The target is methylmalonyl-CoA mutase from Streptomyces, possibly a single domain of it.

Target sequence: MSSRPPVAVVTTVTSDAHTWNLVYLQLLLEERGWQVINLGPCTPIGLVVESLAESDVDLLLVSTVNGHGLLEAPALLDAVLHVPERVRPPVVLGGKLHTHGEVGDDEVRRLRDMGFAEVFVGETAVDTFHAYLSGFSASSTANAA

Starting minibinder: MSLEDIINSIDEYVEESIKFLEKIGKNYKSGYISKKRVEKFLEIMKEDMKEFLEDQKKKLEELEQ

Predicted starting complex, target first:
């Protein structure tokens, strides 16, 4: 007996008009039994904050395709860090974060130091994302017990 | 809007579509998603592509009018 299905908000940064990354993430999450709130492309930061206030959100996923993740995701994270702790989910970041190739270990470390729970970039991103979800679900089940 | 803008939009759409088809394929081969989720992704992509092409056709018609 688990409590309720975990709820994810899937979003991007305001400058990113792409939709396929969000649909992709939604389908992966739904396969694992998550309920998904897909905020759509060109997401205003205010809409993200509203979604956290209006729902019991267990995970916020920020994904970019346009390469502006390094530039714009910190402002989104800062806004999330200002909501009350009781409604503040872990925030993870992935996709194409930089227009000039891959994001290095130093940059990933910097993003984590800002408060991102995980950063999924590079060739291992798919596998590490699924490992993260597996660990999250196991942790949620243990907490419910 | 120029003809070059429309062609560039089509090129970008194709490139993005291929990228996410490859990602879906990798997830399936690795056992992360079911055949059902692959089928759902393909259906969503099919409907999105129809809408995209209709939009580009409309833009081409407006350019020539």
């Amino acid at each position: 007996m688990s409590s309720r299905p975990p709820v994810a908000v899937v979003t991007t940064v305001t400058s990113d008009a792409h939709t396929w990354n969000l649909v992709y993430l939604q389908l992966l999450l739904e396969e694992r039994g998550w309920q998904v709130i897909n905020l759509g492309p060109c997401t205003p930061i205010g809409l993200v904050v509203e979604s956290l206030a209006e729902s019991d959100v267990d995970l916020l996923l920020v994904s970019t395709v346009n390469g502006h993740g390094l530039l714009e995701a910190p402002a989104l994270l800062d806004a999330v860090l200002h909501v009350p702790e009781r409604v503040r989910p872990p925030v993870v970041l992935g996709g194409k974060l930089h227009t000039h190739g891959e994001v290095g270990d130093d940059e990933v470390r910097r993003l984590r130091d800002m408060g991102f729970a995980e950063v999924f970039v590079g060739e291992t991103a798919v596998d590490t994302f699924h490992a993260y979800l597996s660990g999250f679900s196991a942790s949620s089940t243990a907490n419910a017990a | 809007m120029s003809l070059e803008d429309i062609i560039n939009s089509i090129d970008e759409y194709v490139e993005e579509s291929i990228k996410f088809l490859e990602k879906i394929g990798k997830n399936y081969k690795s056992g992360y998603i079911s055949k059902k989720r692959v089928e759902k992704f393909l259906e969503i992509m099919k409907e999105d592509m129809k809408e995209f092409l209709e939009d580009q056709k409309k833009k081409l018609e407006e350019l020539e009018q």

Every structure and binding outcome here is computed, and none has been measured.

## Candidate 1: F20->Y

Versus the starting design, F20->Y in the binder's first helix is predicted to bind better. The ring still meets target N21, Y24 and V65, though it loses W20. The added hydroxyl makes no evident hydrogen bond, so the reason for the gain is unclear. This becomes the current lead.

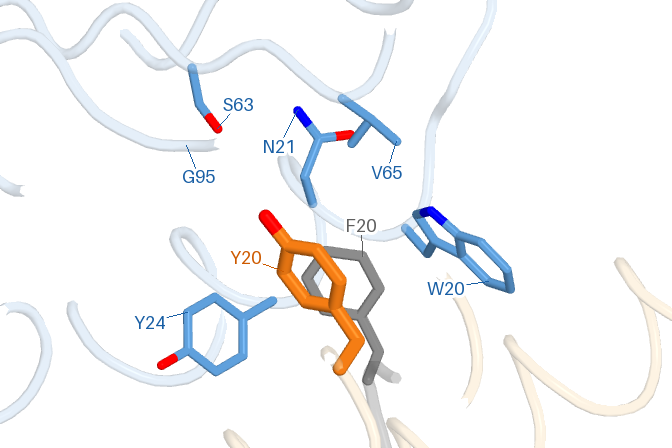
Binder F20->Y near target W20, N21, Y24 and V65, with the old side chain gray, the new one orange and target residues blue. The close-ups each come from a single predicted structure, whose polar contacts are dashed; the description keeps to bonds found in a majority of the models.

## Candidate 2: Y13->M

A quick pass on Y13->M, also in helix 1, predicts that it helps binding. Both side chains touch target W20, but flexible methionine may fit the indole more easily than a rigid ring does. Binder E16 also gains contact with target H18. The substitution is kept.

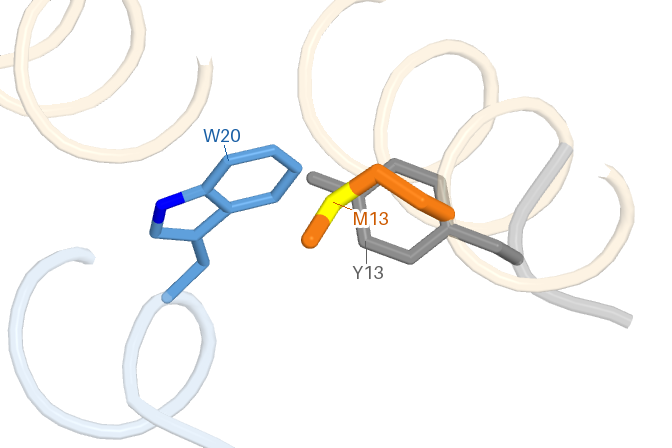
Binder Y13->M beside target W20.

## Candidate 3: S34->V

The S34->V substitution, in the loop between the binder's helices, is predicted to reduce affinity sharply. Serine hydrogen-bonds to target E31 through both backbone and side chain. Valine has no hydroxyl to offer the carboxylate, which may be why no reliable bound arrangement emerges. S34 stays.

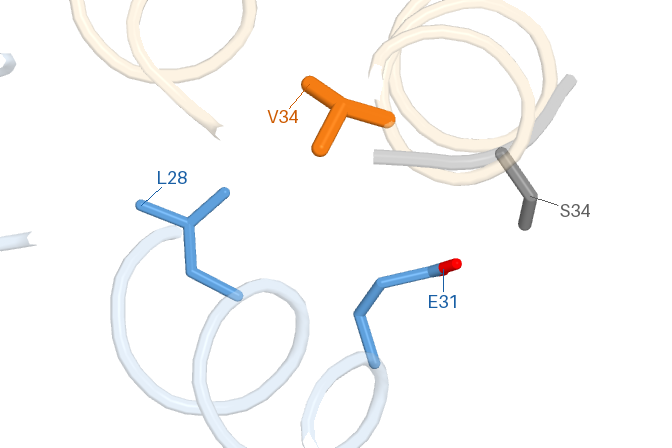
Binder S34->V overlaid on the lead's pose, with target L28 and E31.

## Candidate 4: I24->S

Bearing I24->S in helix 1, the binder is expected to bind less strongly. Isoleucine rests against target Y24, whereas small, polar serine hardly reaches it. The loss of nonpolar cover for that ring is the likely cost, and I24 stays.

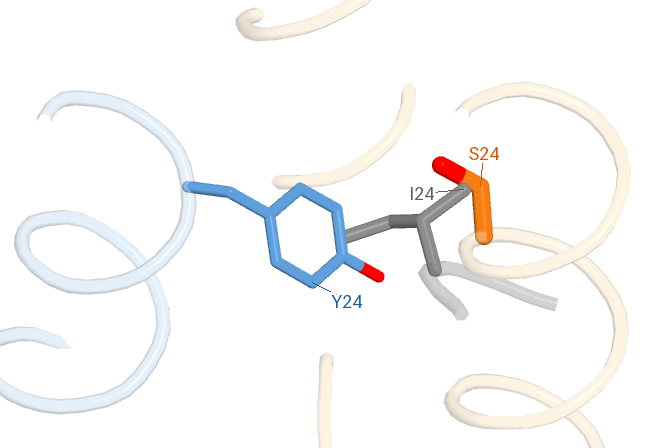
Binder I24->S beside target Y24.

## Candidate 5: I33->R

The predicted effect of I33->R in the loop is much weaker binding. Isoleucine lies against target L27 and L28, and with arginine the complex cannot be placed with confidence. A long, charged side chain probably suits this greasy patch poorly, so it is dropped.

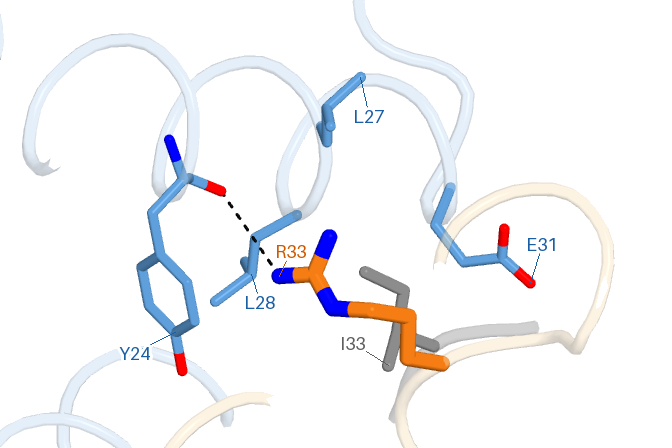
Binder I33->R with target Y24, L27, L28 and E31.

## Candidate 6: S17->A

Versus the current lead, S17->A in helix 1 is predicted to bind better. Either residue touches target W20, and binder M49 now joins in while binder F41 loses that contact. Alanine favors helices and takes a hydroxyl away from the indole, and either effect could help. It is carried forward.

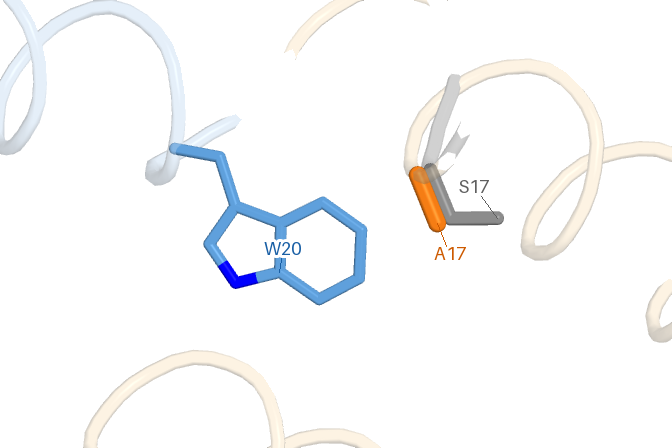
Binder S17->A beside target W20.

## Candidate 7: L53->A

On a quick pass, L53->A in helix 2 looks binding-neutral in the prediction. Neither residue makes lasting contact with the target, so there is little interface to gain or lose. The current lead is unchanged.

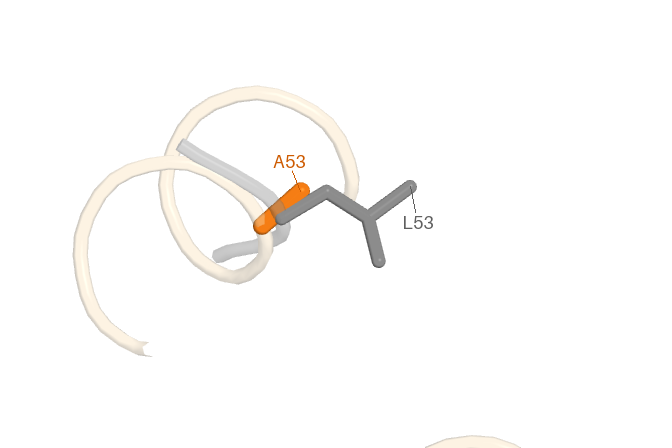
Binder L53->A, with no target residue close enough to draw.

## Candidate 8: F41->V

The F41->V substitution in helix 2 greatly reduces predicted affinity. Phenylalanine spans target V23, Y24 and L27, and the valine version yields no trustworthy complex. Presumably valine is too short to fill that hydrophobic space. F41 stays.

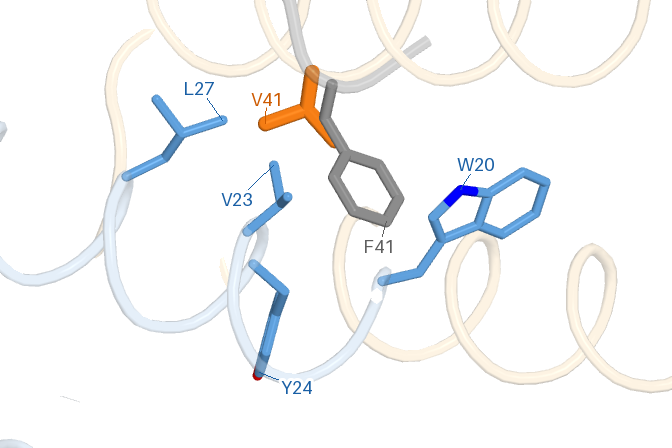
Binder F41->V with target W20, V23, Y24 and L27.

## Candidate 9: E16->K, K23->R, I33->Y, R37->H

Bearing E16->K, K23->R, I33->Y and R37->H, the binder is predicted to bind far less strongly, with no dependable docking position. In the current lead, E16 touches target H18 and W20, K23 touches Y24, and I33 covers L27 and L28. R37, in helix 2, forms a salt bridge with target E31 and a hydrogen bond to the E30 backbone.

Shorter, mostly uncharged histidine would struggle to replace those bonds, but the blame cannot be assigned to one substitution. None is kept.

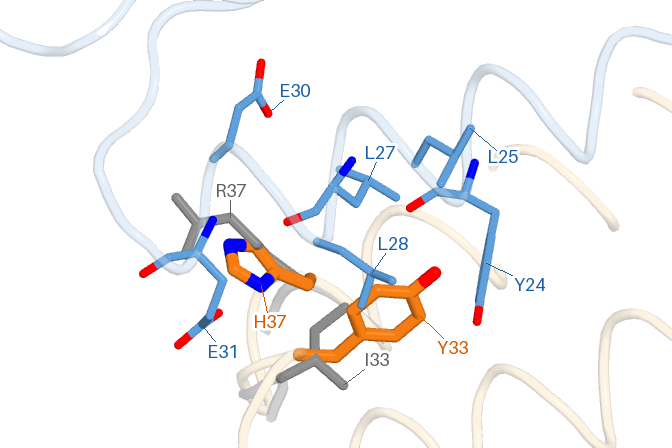
Binder I33->Y and R37->H overlaid on the lead's pose, with target Y24, L27, L28, E30 and E31.

## Candidate 10: K23->L, N27->S, I33->L, L53->A

Taken together, K23->L, N27->S, I33->L and L53->A are predicted to give stronger binding. In helix 1, L23 keeps the contact with target Y24 without lysine's charge. S27 preserves the hydrogen bond to Y24 but gives up asparagine's contacts with target H130 and L28. In the loop, L33 reaches Y24 as well as target L27 and L28.

Binder Y20 also gains a hydrogen bond to the target's N21 backbone. A snugger fit around Y24 may explain the gain, though no substitution earns individual credit, and L53->A was neutral alone. All four enter the current lead.

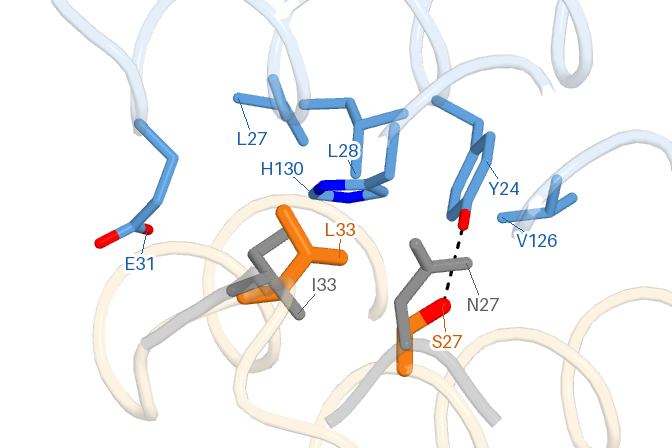
Binder I33->L and N27->S with target Y24, L27, L28 and H130.

## Candidate 11: M45->K

Versus the current lead, M45->K in helix 2 is predicted to bind worse. Lysine still touches target W20 and adds a hydrogen bond to T19. However, the binder loses its hydrogen bonds from D48 to target W20 and from Y20 to target N21, along with the R37 salt bridge to target E31. A charge here seems to unsettle the wider interface, so M45 stays.

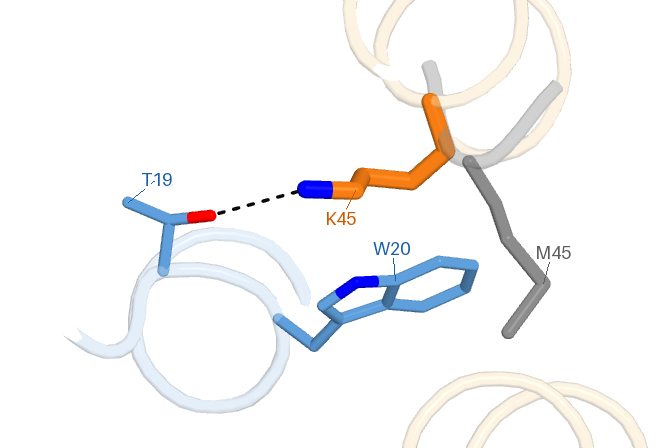
Binder M45->K with target T19 and W20.

## Candidate 12: I24->L

A quick pass on I24->L predicts no real change in binding. Leucine meets target Y24 as isoleucine does. Together with the serine result, this suggests that nonpolar bulk matters more here than branching. The current lead keeps I24.

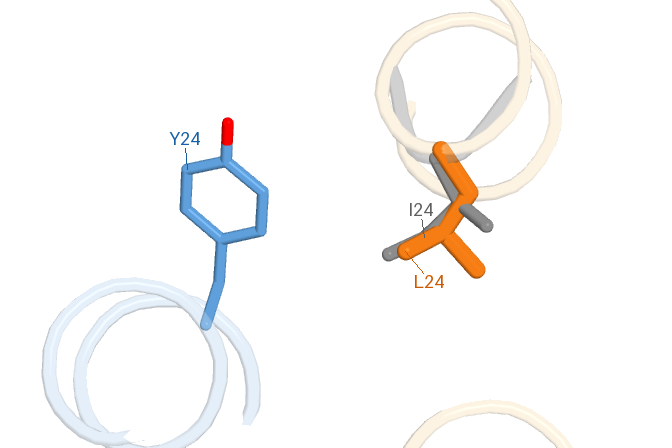
Binder I24->L beside target Y24.

## Candidate 13: L33->Q

The L33->Q substitution in the loop lowers computed affinity. Leucine touches target Y24, L27 and L28, while glutamine retains only L28. A polar amide is probably a poor partner for this surface, and it is not adopted.

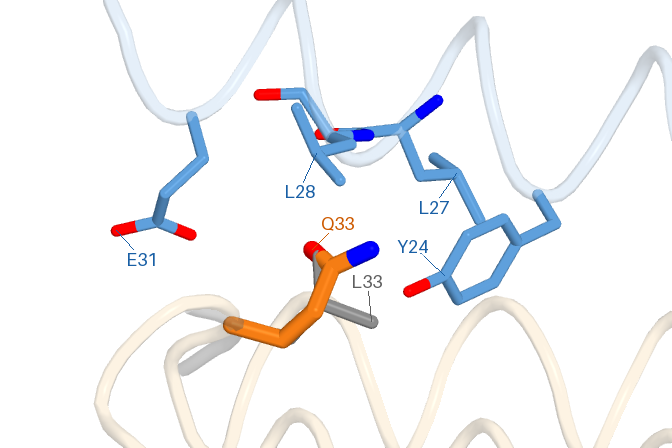
Binder L33->Q with target Y24, L27, L28 and E31.

## Candidate 14: L33->F

Bearing L33->F, the binder is expected to bind less strongly. Phenylalanine touches the same target residues as leucine, but binder F41 loses contact with target W20. The larger ring may shift the surrounding fit, which would mean that hydrophobicity alone is not enough. L33 stays.

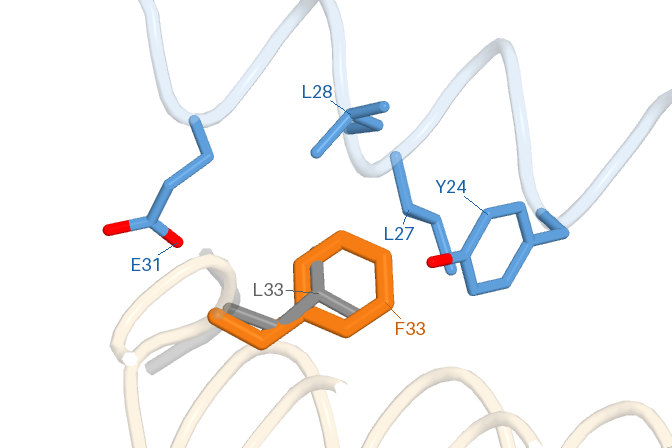
Binder L33->F with target Y24, L27, L28 and E31.

## Candidate 15: D48->F

The predicted effect of D48->F in helix 2 is weaker binding. Aspartate both touches target W20 and hydrogen-bonds to it, presumably at the indole NH. Phenylalanine keeps the contact but cannot make that bond, which plausibly accounts for the loss. D48 stays.

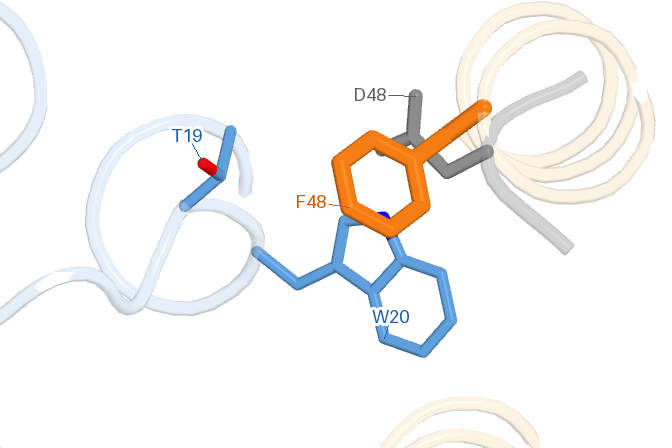
Binder D48->F with target T19 and W20.

## Candidate 16: A17->F, Y32->F, L33->V, K40->L

Versus the current lead, the combination of A17->F, Y32->F, L33->V and K40->L is predicted to bind worse. F17 still touches target W20. In the loop, F32 stays against target V126 and H130 but loses tyrosine's hydrogen bond to D127, and V33 reaches only L28. In helix 2, L40 merely grazes target L27, which lysine lay against. Any of these could contribute, and the set is dropped.

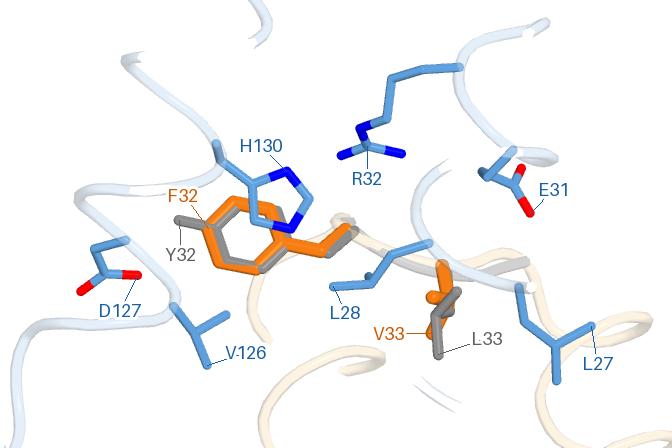
Binder Y32->F and L33->V with target L27, L28, V126, D127 and H130.

## Candidate 17: M13->Y, E16->V, F41->W, D48->F

A quick pass on M13->Y, E16->V, F41->W and D48->F predicts a large loss of binding. Y13 and W41 keep their predecessors' partners, V16 extends to target H18 and V65, and F48 extends to T19 and V23. Yet the hydrogen bonds to target W20 and the N21 backbone disappear.

D48->F already hurt alone, and M13->Y reverses an earlier gain, so the tryptophan and valine cannot be judged separately. The current lead stands.

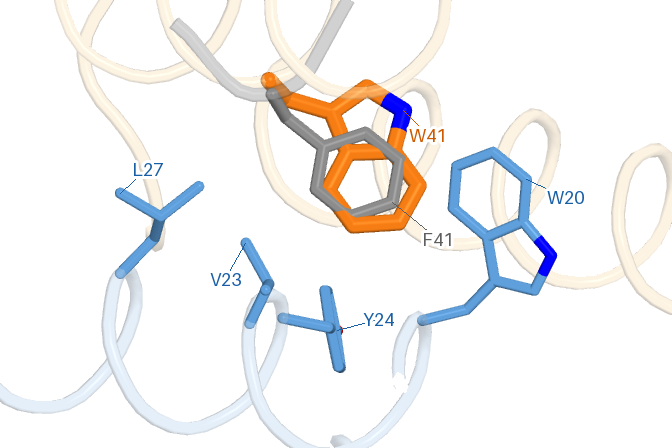
Binder F41->W with target W20, V23, Y24 and L27.

## Candidate 18: Y20->M, L23->T, S27->F, R37->K

Together, the Y20->M, L23->T, S27->F and R37->K substitutions reduce predicted affinity. M20 loses target N21, while T23 still touches Y24. F27 trades the hydrogen bond to Y24 for nonpolar contact with Y24, L28 and V126. K37 keeps the salt bridge to target E31 but not the bond to the E30 backbone.

Binder I24 and L33 also lose contact with Y24. The damage may be shared among these changes, and none is kept.

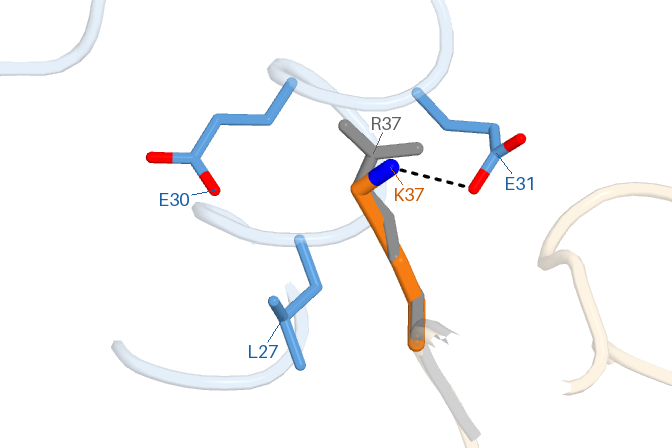
Binder R37->K with target L27, E30 and E31.

## Candidate 19: M49->L

Bearing M49->L in helix 2, the binder is predicted to bind with about the same strength. Both residues offer target W20 a nonpolar surface of similar size. The current lead keeps M49.

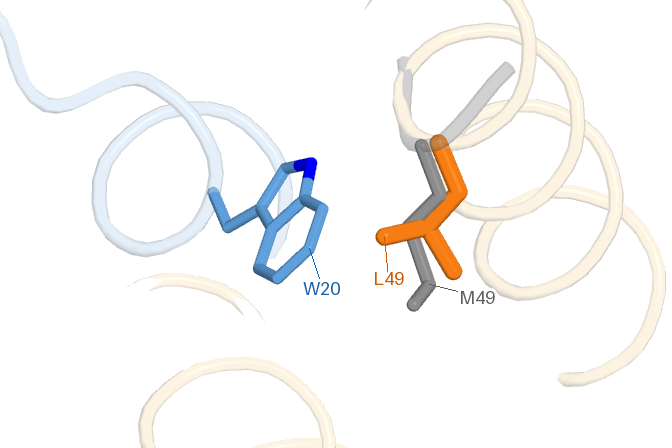
Binder M49->L beside target W20.

## The best design and what the target favors

Candidate 10 is the best overall and is predicted to bind far better than the start. It carries Y13->M, S17->A, F20->Y, K23->L, N27->S, I33->L and L53->A.

Final sequence: MSLEDIINSIDEMVEEAIKYLELIGKSYKSGYLSKKRVEKFLEIMKEDMKEFAEDQKKKLEELEQ

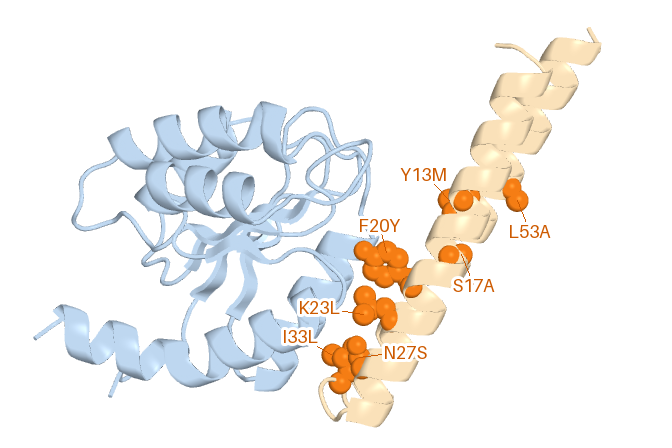
The whole final complex, with the target pale blue, the binder pale orange and side chains that differ from the start as orange spheres.

The predictions favor close-fitting nonpolar side chains along the target helix that bears W20, V23, Y24, L27 and L28. Around W20, that means binder M13, A17, M45 and either methionine or leucine at 49. Near Y24, they favor tyrosine at binder position 20, isoleucine or leucine at 24, and a large hydrophobe such as phenylalanine at 41. Position 33 suits a medium aliphatic residue, with leucine preferred to glutamine or phenylalanine.

Polar partners appear to matter too, most clearly binder S34 for target E31 and D48 for W20. The best design also pairs R37 with target E30 and E31, Y32 with D127, and S27 with Y24, though these positions were changed only in groups.

The predictions disfavor shrinking 24 or 41, putting a positive charge at 33 or 45, and trading hydrogen bonds for extra hydrophobic bulk.